The target was the NTP pyrophosphohydrolase MazG putative catalytic core domain-containing protein.

Target sequence: MKEFDKNYKLLDEMYQDDYYPAFLVDKVKDELQKVIDLLESGETDIEVVQETLDEAVCGINDLQEEFDENDSEIETVARECIAANVAYILEWFNIPIDTEEAIRERDW

Starting nanobody, numbered sequentially along the chain: QVQLQESGGGLVQAGGSLRLSCAVSGITVSDAYMYWYRQAPGKQRELVAIIFRNGQTYYADSAKGRFTISRDNTKNTVYLQMDNLKPEDTAVYYCNALHLFSTYWGQGTQVTVSS

Predicted complex (target, then binder):
Amino acid sequence: MKEFDKNYKLLDEMYQDDYYPAFLVDKVKDELQKVIDLLESGETDIEVVQETLDEAVCGINDLQEEFDENDSEIETVARECIAANVAYILEWFNIPIDTEEAIRERDW
Amino acid sequence: QVQLQESGGGLVQAGGSLRLSCAVSGITVSDAYMYWYRQAPGKQRELVAIIFRNGQTYYADSAKGRFTISRDNTKNTVYLQMDNLKPEDTAVYYCNALHLFSTYWGQGTQVTVSS
């Protein structure tokens, strides 16, 4: 079983930008961490990994209202940042799911 | 049509240097996340370096202090300067981009480091 890159700072672009409240970026990170936890457990079944990705992405969808309530938004910069983090996670674990498909449940 | 084309690989003696180039067309390199990966025979592909859209860089532990990723926006090209090369650096090196939600890979360039 492979551990995720401990030096990779998840969502660093969002953390570095005052536009995104850190406590909300933490919640986005928690959703991505669910995918990482599954993959660190050794799961390689593409259907199971995709289901977990769908759940994580739906969790991020649900955060959009909280961002809005805090004068923020999951907009183009944030969308691309999240996609890049998903792509890196999948590549790190050698999961052959295309990034567009991995985040297919997004409404952002 | 997005295309990534690596060049600059070859045979080099341990302790030597190489500079890899990734010529990009179809997207602007400063609008994308640009990566170098490598894959040695019988091993999984592994990250070497990232250059982010804002120019910040990230390096795998195996590359820190020896390799430098950079880009030239006027040539739309990403580079990997590899110094103090070791036999364990022998691999096919791949350029990779994420632009919007799409991932693109180059064909790879072989780097062989002899002792």

All structures, and every judgment of how a change affected binding, were computed rather than measured.

The first step paired Y35D with T103V in the binder, which greatly worsened predicted binding. Framework Tyr35 had grazed the target's Ala84, and Thr103 in CDR3 had hydrogen-bonded to the target's Thr99. Valine lacks the hydroxyl for that bond, and aspartate may have been costly to bury. The variant could not be placed reliably on the target, and neither change could be blamed alone.

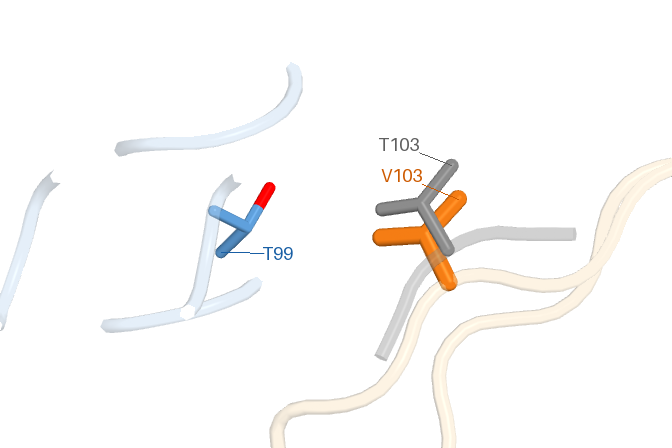
T103V near target Thr99, with the old side chain in gray, the new one in orange and the target's residues in blue. The close-ups each come from a single predicted structure, whose polar contacts are dashed; the discussion ignores those that don't recur across predictions.

For the Y33S and Y58K variant, predicted affinity fell far below that of the incumbent, still the starting design. Tyr33 in CDR1 had hydrogen-bonded to target Glu13 and rested against Glu80 and Ala84. Tyr58 in CDR2 had covered target Asn7 and Tyr8, bonding to Asp5 and the Tyr8 backbone. No dependable complex emerged, plausibly because one or both rings had served as anchors.

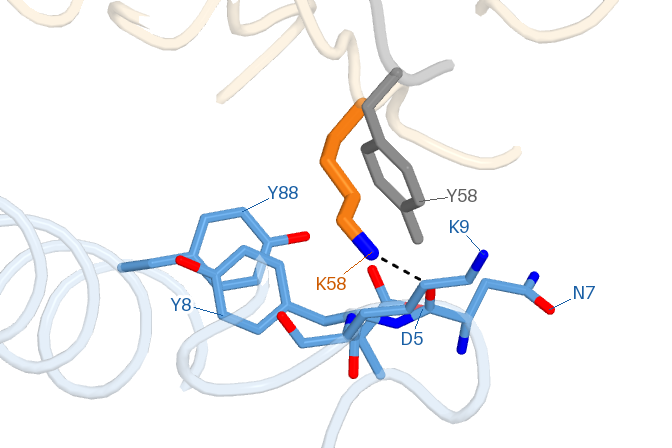
Y58K beside target Asp5, Asn7, Tyr8, Lys9 and Tyr88.

Under Y35K, modelled affinity moved downward. Lysine found no lasting partner where tyrosine had brushed target Ala84. Elsewhere, binder Arg45 lost its salt bridge to target Glu91, Ile50 left target Tyr8, and Thr103 released target Thr99. The ring therefore seemed to support the surrounding interface despite its faint direct contact.

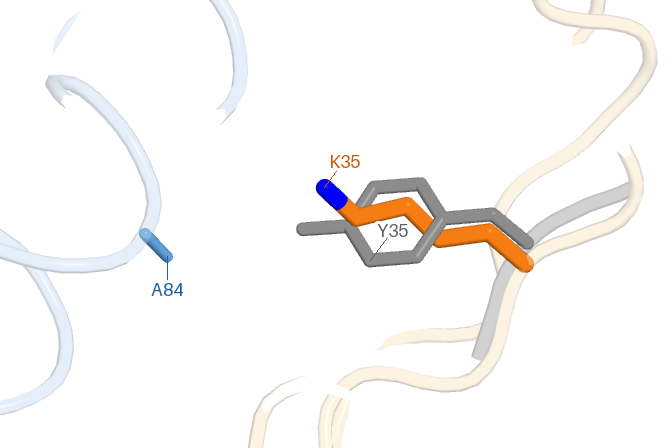
Y35K beside target Ala84.

After F101Y, the binder was expected to bind more loosely. Phe101 in CDR3 had lain against the target's Arg79, Ala83, Ile103 and Arg106. Tyrosine kept these and added Glu80 and Glu100, so the contacts alone did not explain the decline.

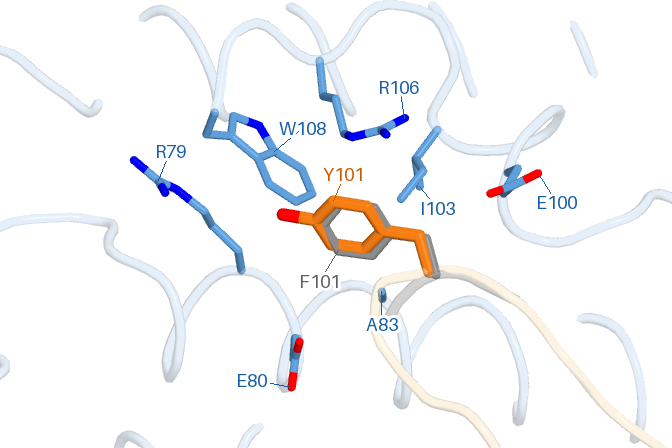
F101Y among target Arg79, Glu80, Ala83, Glu100, Ile103 and Arg106.

Computed affinity after L98F improved, and this variant became the incumbent. Leu98 in CDR3 had sat on the target's helical Ala84 and Ala87, and phenylalanine extended that coverage to Ala83 and Thr99. Small alanine side chains leave a shallow nonpolar surface, which the broader ring probably filled better. Binder Phe101 also reached target Glu80, while Thr103 gave up its hydrogen bond to target Thr99.

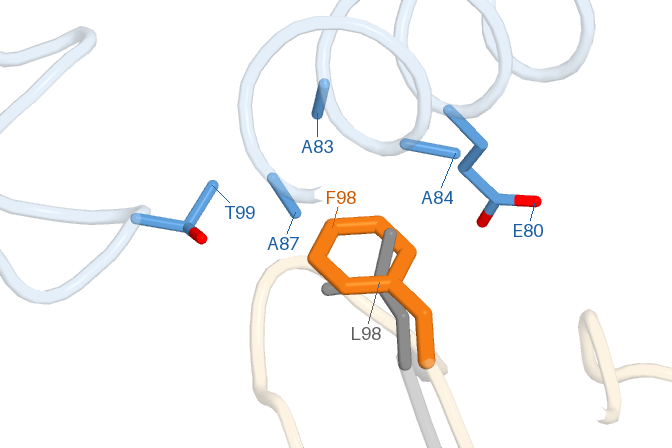
L98F against target Glu80, Ala83, Ala84, Ala87 and Thr99.

Q56E with F101L was worth a look, because it improved predicted binding, and both changes were carried forward. In CDR2, Gln56 had skimmed target Asp12, whereas Glu56 hydrogen-bonded to target Gln16 despite the nearby negative charge of Asp12. Leu101 covered less of the target than phenylalanine, retaining Arg79 and Ile103. However, the backbones of binder Leu100 and Leu101 now bonded to target Glu80, which lost its salt bridge with binder Arg53. The smaller side chain may have let CDR3 settle, though the credit could not be divided between the changes.

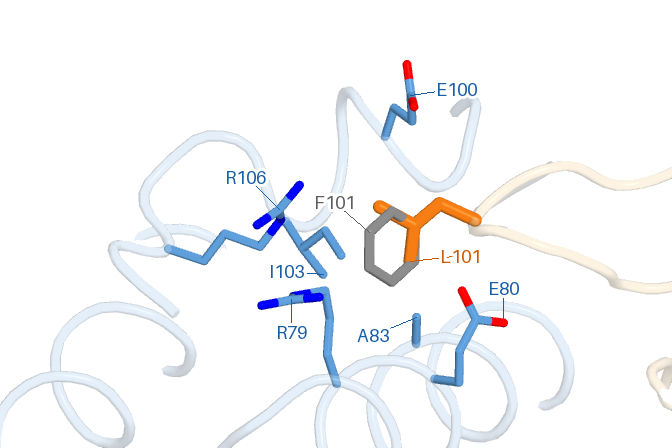
F101L among target Arg79, Glu80, Ala83, Glu100, Ile103 and Arg106.

Next came L100D, which strengthened modelled binding and joined the incumbent. This CDR3 position kept its backbone bond to target Glu80, although aspartate brought a like charge close to it. Binder Arg53 and Phe98 both gained packing against Glu80. A small polar residue perhaps suited the loop's shape or exposure well enough to outweigh the repulsion.

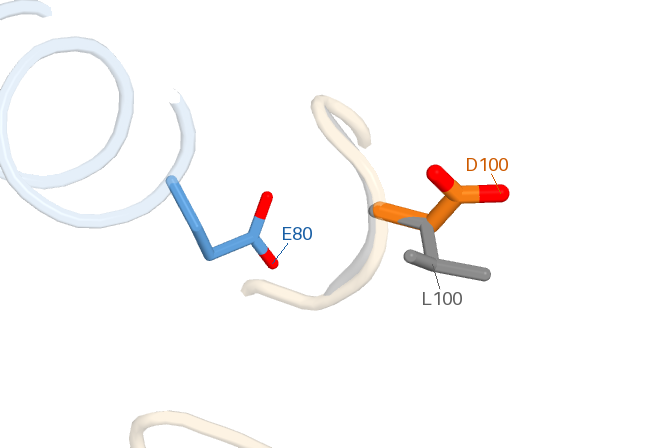
L100D beside target Glu80.

For the D100N variant, predicted affinity stayed about level with the incumbent, and Asp100 was retained. Asparagine preserved the backbone bond to target Glu80 and removed the like-charge pairing. Charge thus appeared to matter little here, consistent with a contact made through the main chain.

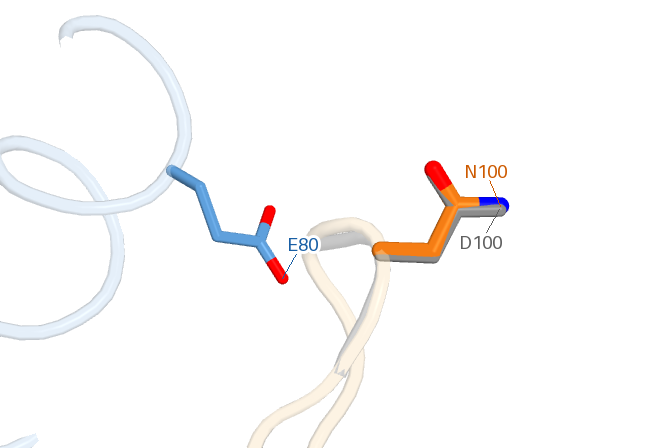
D100N beside target Glu80.

Under the reversion F98L, computed affinity dropped. Leucine still touched target Ala83, Ala84 and Thr99 but no longer reached Glu80 or Ala87. The backbone bonds from binder Asp100 and Leu101 to Glu80 also disappeared, and gains such as the restored salt bridge from binder Arg53 to Glu80 did not compensate. The ring probably helped position CDR3 as well as covering the helix.

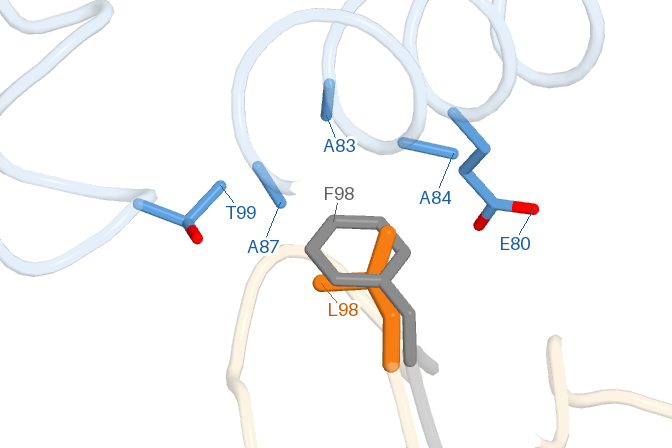
F98L against target Glu80, Ala83, Ala84, Ala87 and Thr99.

After L101R, the binder was predicted to bind far more loosely. In the incumbent, Leu101 leaned on target Arg79 and Glu100 while its backbone bonded to Glu80. The arginine variant gave no trustworthy binding arrangement. A long cation may have been unwelcome near the target's Arg79 and Arg106, despite the neighbouring glutamates.

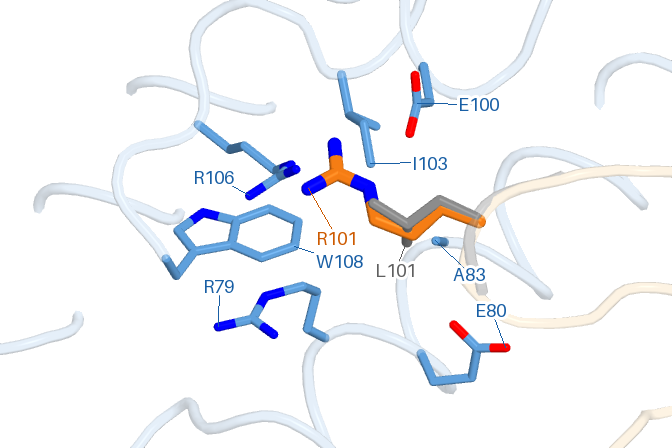
L101R, laid onto the earlier design's pose, among target Arg79, Glu80, Glu100, Ile103 and Arg106.

Modelled affinity after E56Y and Y58T was reduced. Tyr56 exchanged the glutamate's bond to target Gln16 for packing and a hydrogen bond with Lys9. Thr58 bonded to the backbone of target Asn7 but lost the tyrosine's hold on Asp5 and Tyr8. Stripping the ring from that target loop was a plausible cost, although this step did not isolate it.

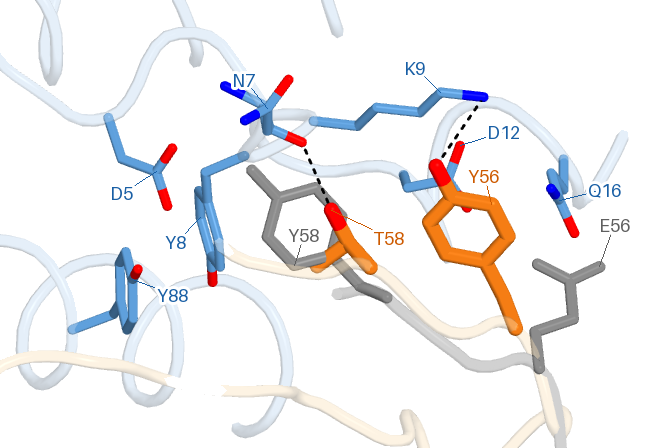
E56Y and Y58T near target Asp5, Asn7, Tyr8, Lys9, Asp12 and Gln16.

F98Y merited a look, because it severely impaired predicted binding. Tyrosine stayed on target Ala83, Ala84, Ala87 and Thr99 but lost Glu80. Binder Arg53 also came off Glu80, Leu101 left target Arg79, and Tyr58 lost its bond to the target's Tyr8 backbone. The added hydroxyl probably fitted poorly on this largely nonpolar patch and shifted the binder.

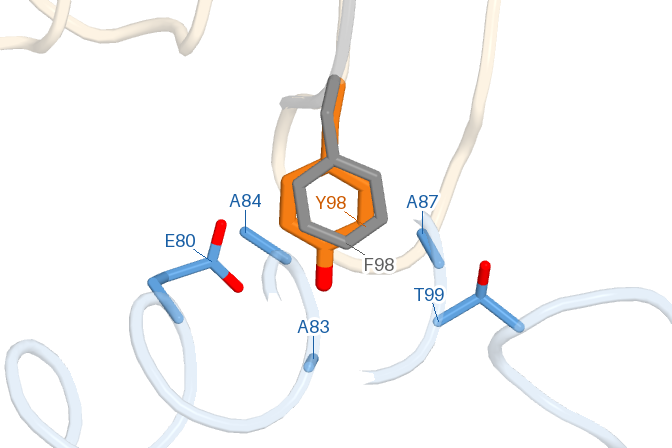
F98Y against target Glu80, Ala83, Ala84, Ala87 and Thr99.

The next step combined Y35L and R53Y, which made computed binding much worse. Leu35 did not maintain the tyrosine's light touch on target Ala84 and Tyr88. In CDR2, Tyr53 replaced the salt bridge to target Glu13 with packing and a backbone hydrogen bond, and both it and binder Phe98 were out of contact with Glu80. Binder Phe52 gained contact with Glu13. The missing charge, the missing framework ring or both could have been responsible.

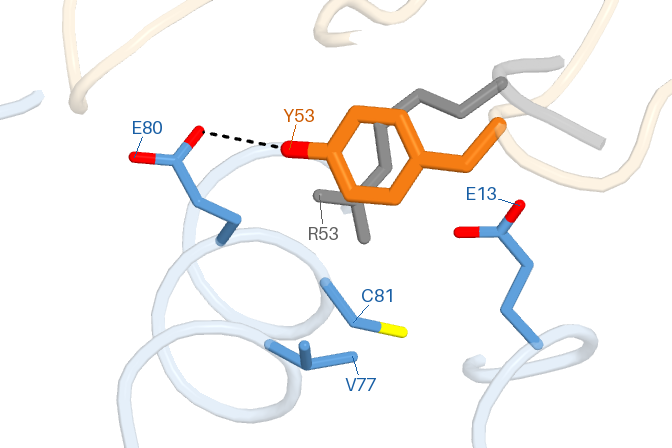
R53Y near target Glu13, Val77, Glu80 and Cys81.

For the L101K and T103Q variant, expected affinity fell steeply relative to the incumbent. Lys101 kept the backbone bond to target Glu80 and lay along Glu100, Ile103 and Arg106, placing its positive charge near that arginine. Gln103, like the threonine before it, hardly met the target, and binder Tyr58 lost its bond to the Tyr8 backbone. Repulsion would agree with L101R, but the glutamine could also have contributed.

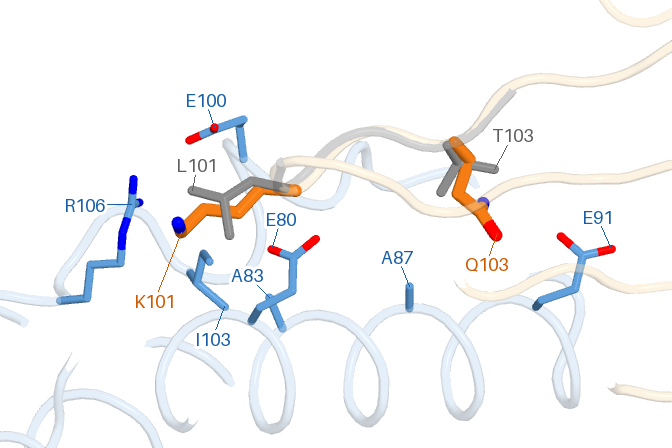
L101K and T103Q near target Glu80, Ala87, Glu91, Glu100, Ile103 and Arg106.

Under I50L and L101S, predicted affinity moved sharply downward. Ile50 in CDR2 had pressed on target Tyr8, which the differently branched leucine only grazed. Ser101 kept the backbone bond to target Glu80 but lost the packing on Arg79 and Glu100. Both changes thinned side-chain contact, and their shares of the loss remained unknown.

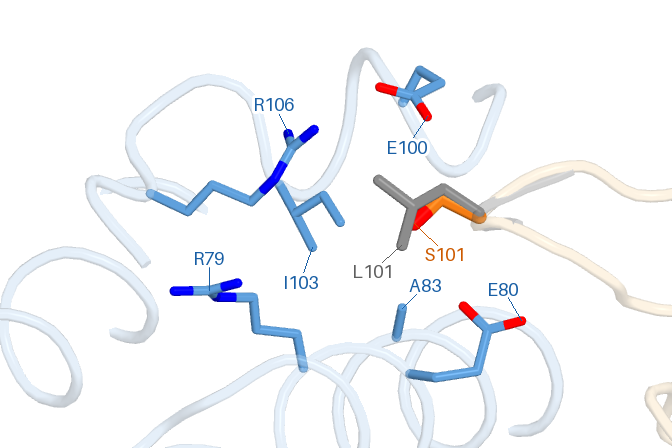
L101S among target Arg79, Glu80, Ala83, Glu100, Ile103 and Arg106.

After Y35F, the binder was expected to bind about as before, and Tyr35 stayed. Phenylalanine rested on target Tyr88, where tyrosine had only brushed Ala84 and Tyr88. The hydroxyl seemed dispensable. Every nonaromatic replacement had fared worse, suggesting that the ring mattered, though only lysine had been tested alone.

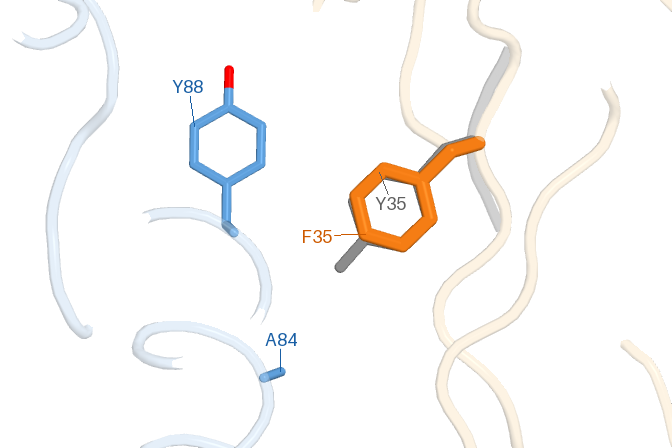
Y35F beside target Ala84 and Tyr88.

The best design overall carried Q56E, L98F, L100D and F101L. It was predicted to bind far better than the starting nanobody, with a confidently modelled interface.

Final sequence: QVQLQESGGGLVQAGGSLRLSCAVSGITVSDAYMYWYRQAPGKQRELVAIIFRNGETYYADSAKGRFTISRDNTKNTVYLQMDNLKPEDTAVYYCNAFHDLSTYWGQGTQVTVSS

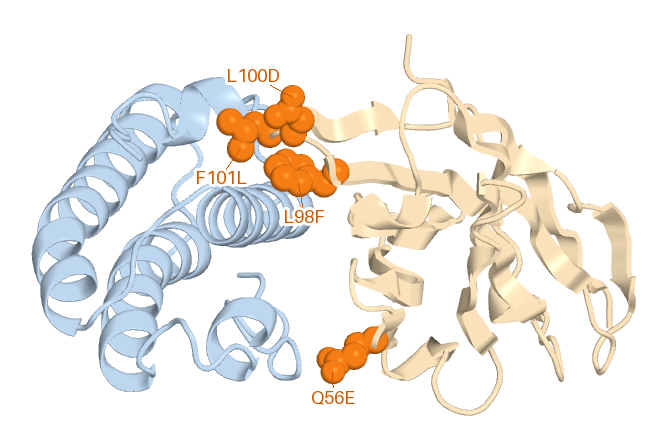
The whole final complex, with the target in pale blue, the binder in pale orange and the side chains that differ from the start as orange spheres.

The predictions favored a CDR3 fitted closely to the target helix spanning Arg79 to Ala87. That meant phenylalanine at binder position 98 over the alanines, a small polar aspartate or asparagine at 100, and leucine at 101, with the loop's backbone bonding to target Glu80. They also favored an aromatic ring at framework position 35.

Elsewhere, the preferred design set Tyr33 and Arg53 against target Glu13, Ile50 and Tyr58 against target Tyr8, and Glu56 against target Gln16, although these positions were only changed in pairs. Untested framework contacts completed the interface: Tyr37, Arg45 and Trp105 on target Glu91, Leu47 on target Tyr88, and Asp61 on target Asn7.

The predictions disfavored leucine or tyrosine at binder position 98, arginine or tyrosine at 101, and lysine at 35. With less certainty, they also argued against lysine or serine at 101 and against giving up the rings at 33 and 58 or the positive charge at 53.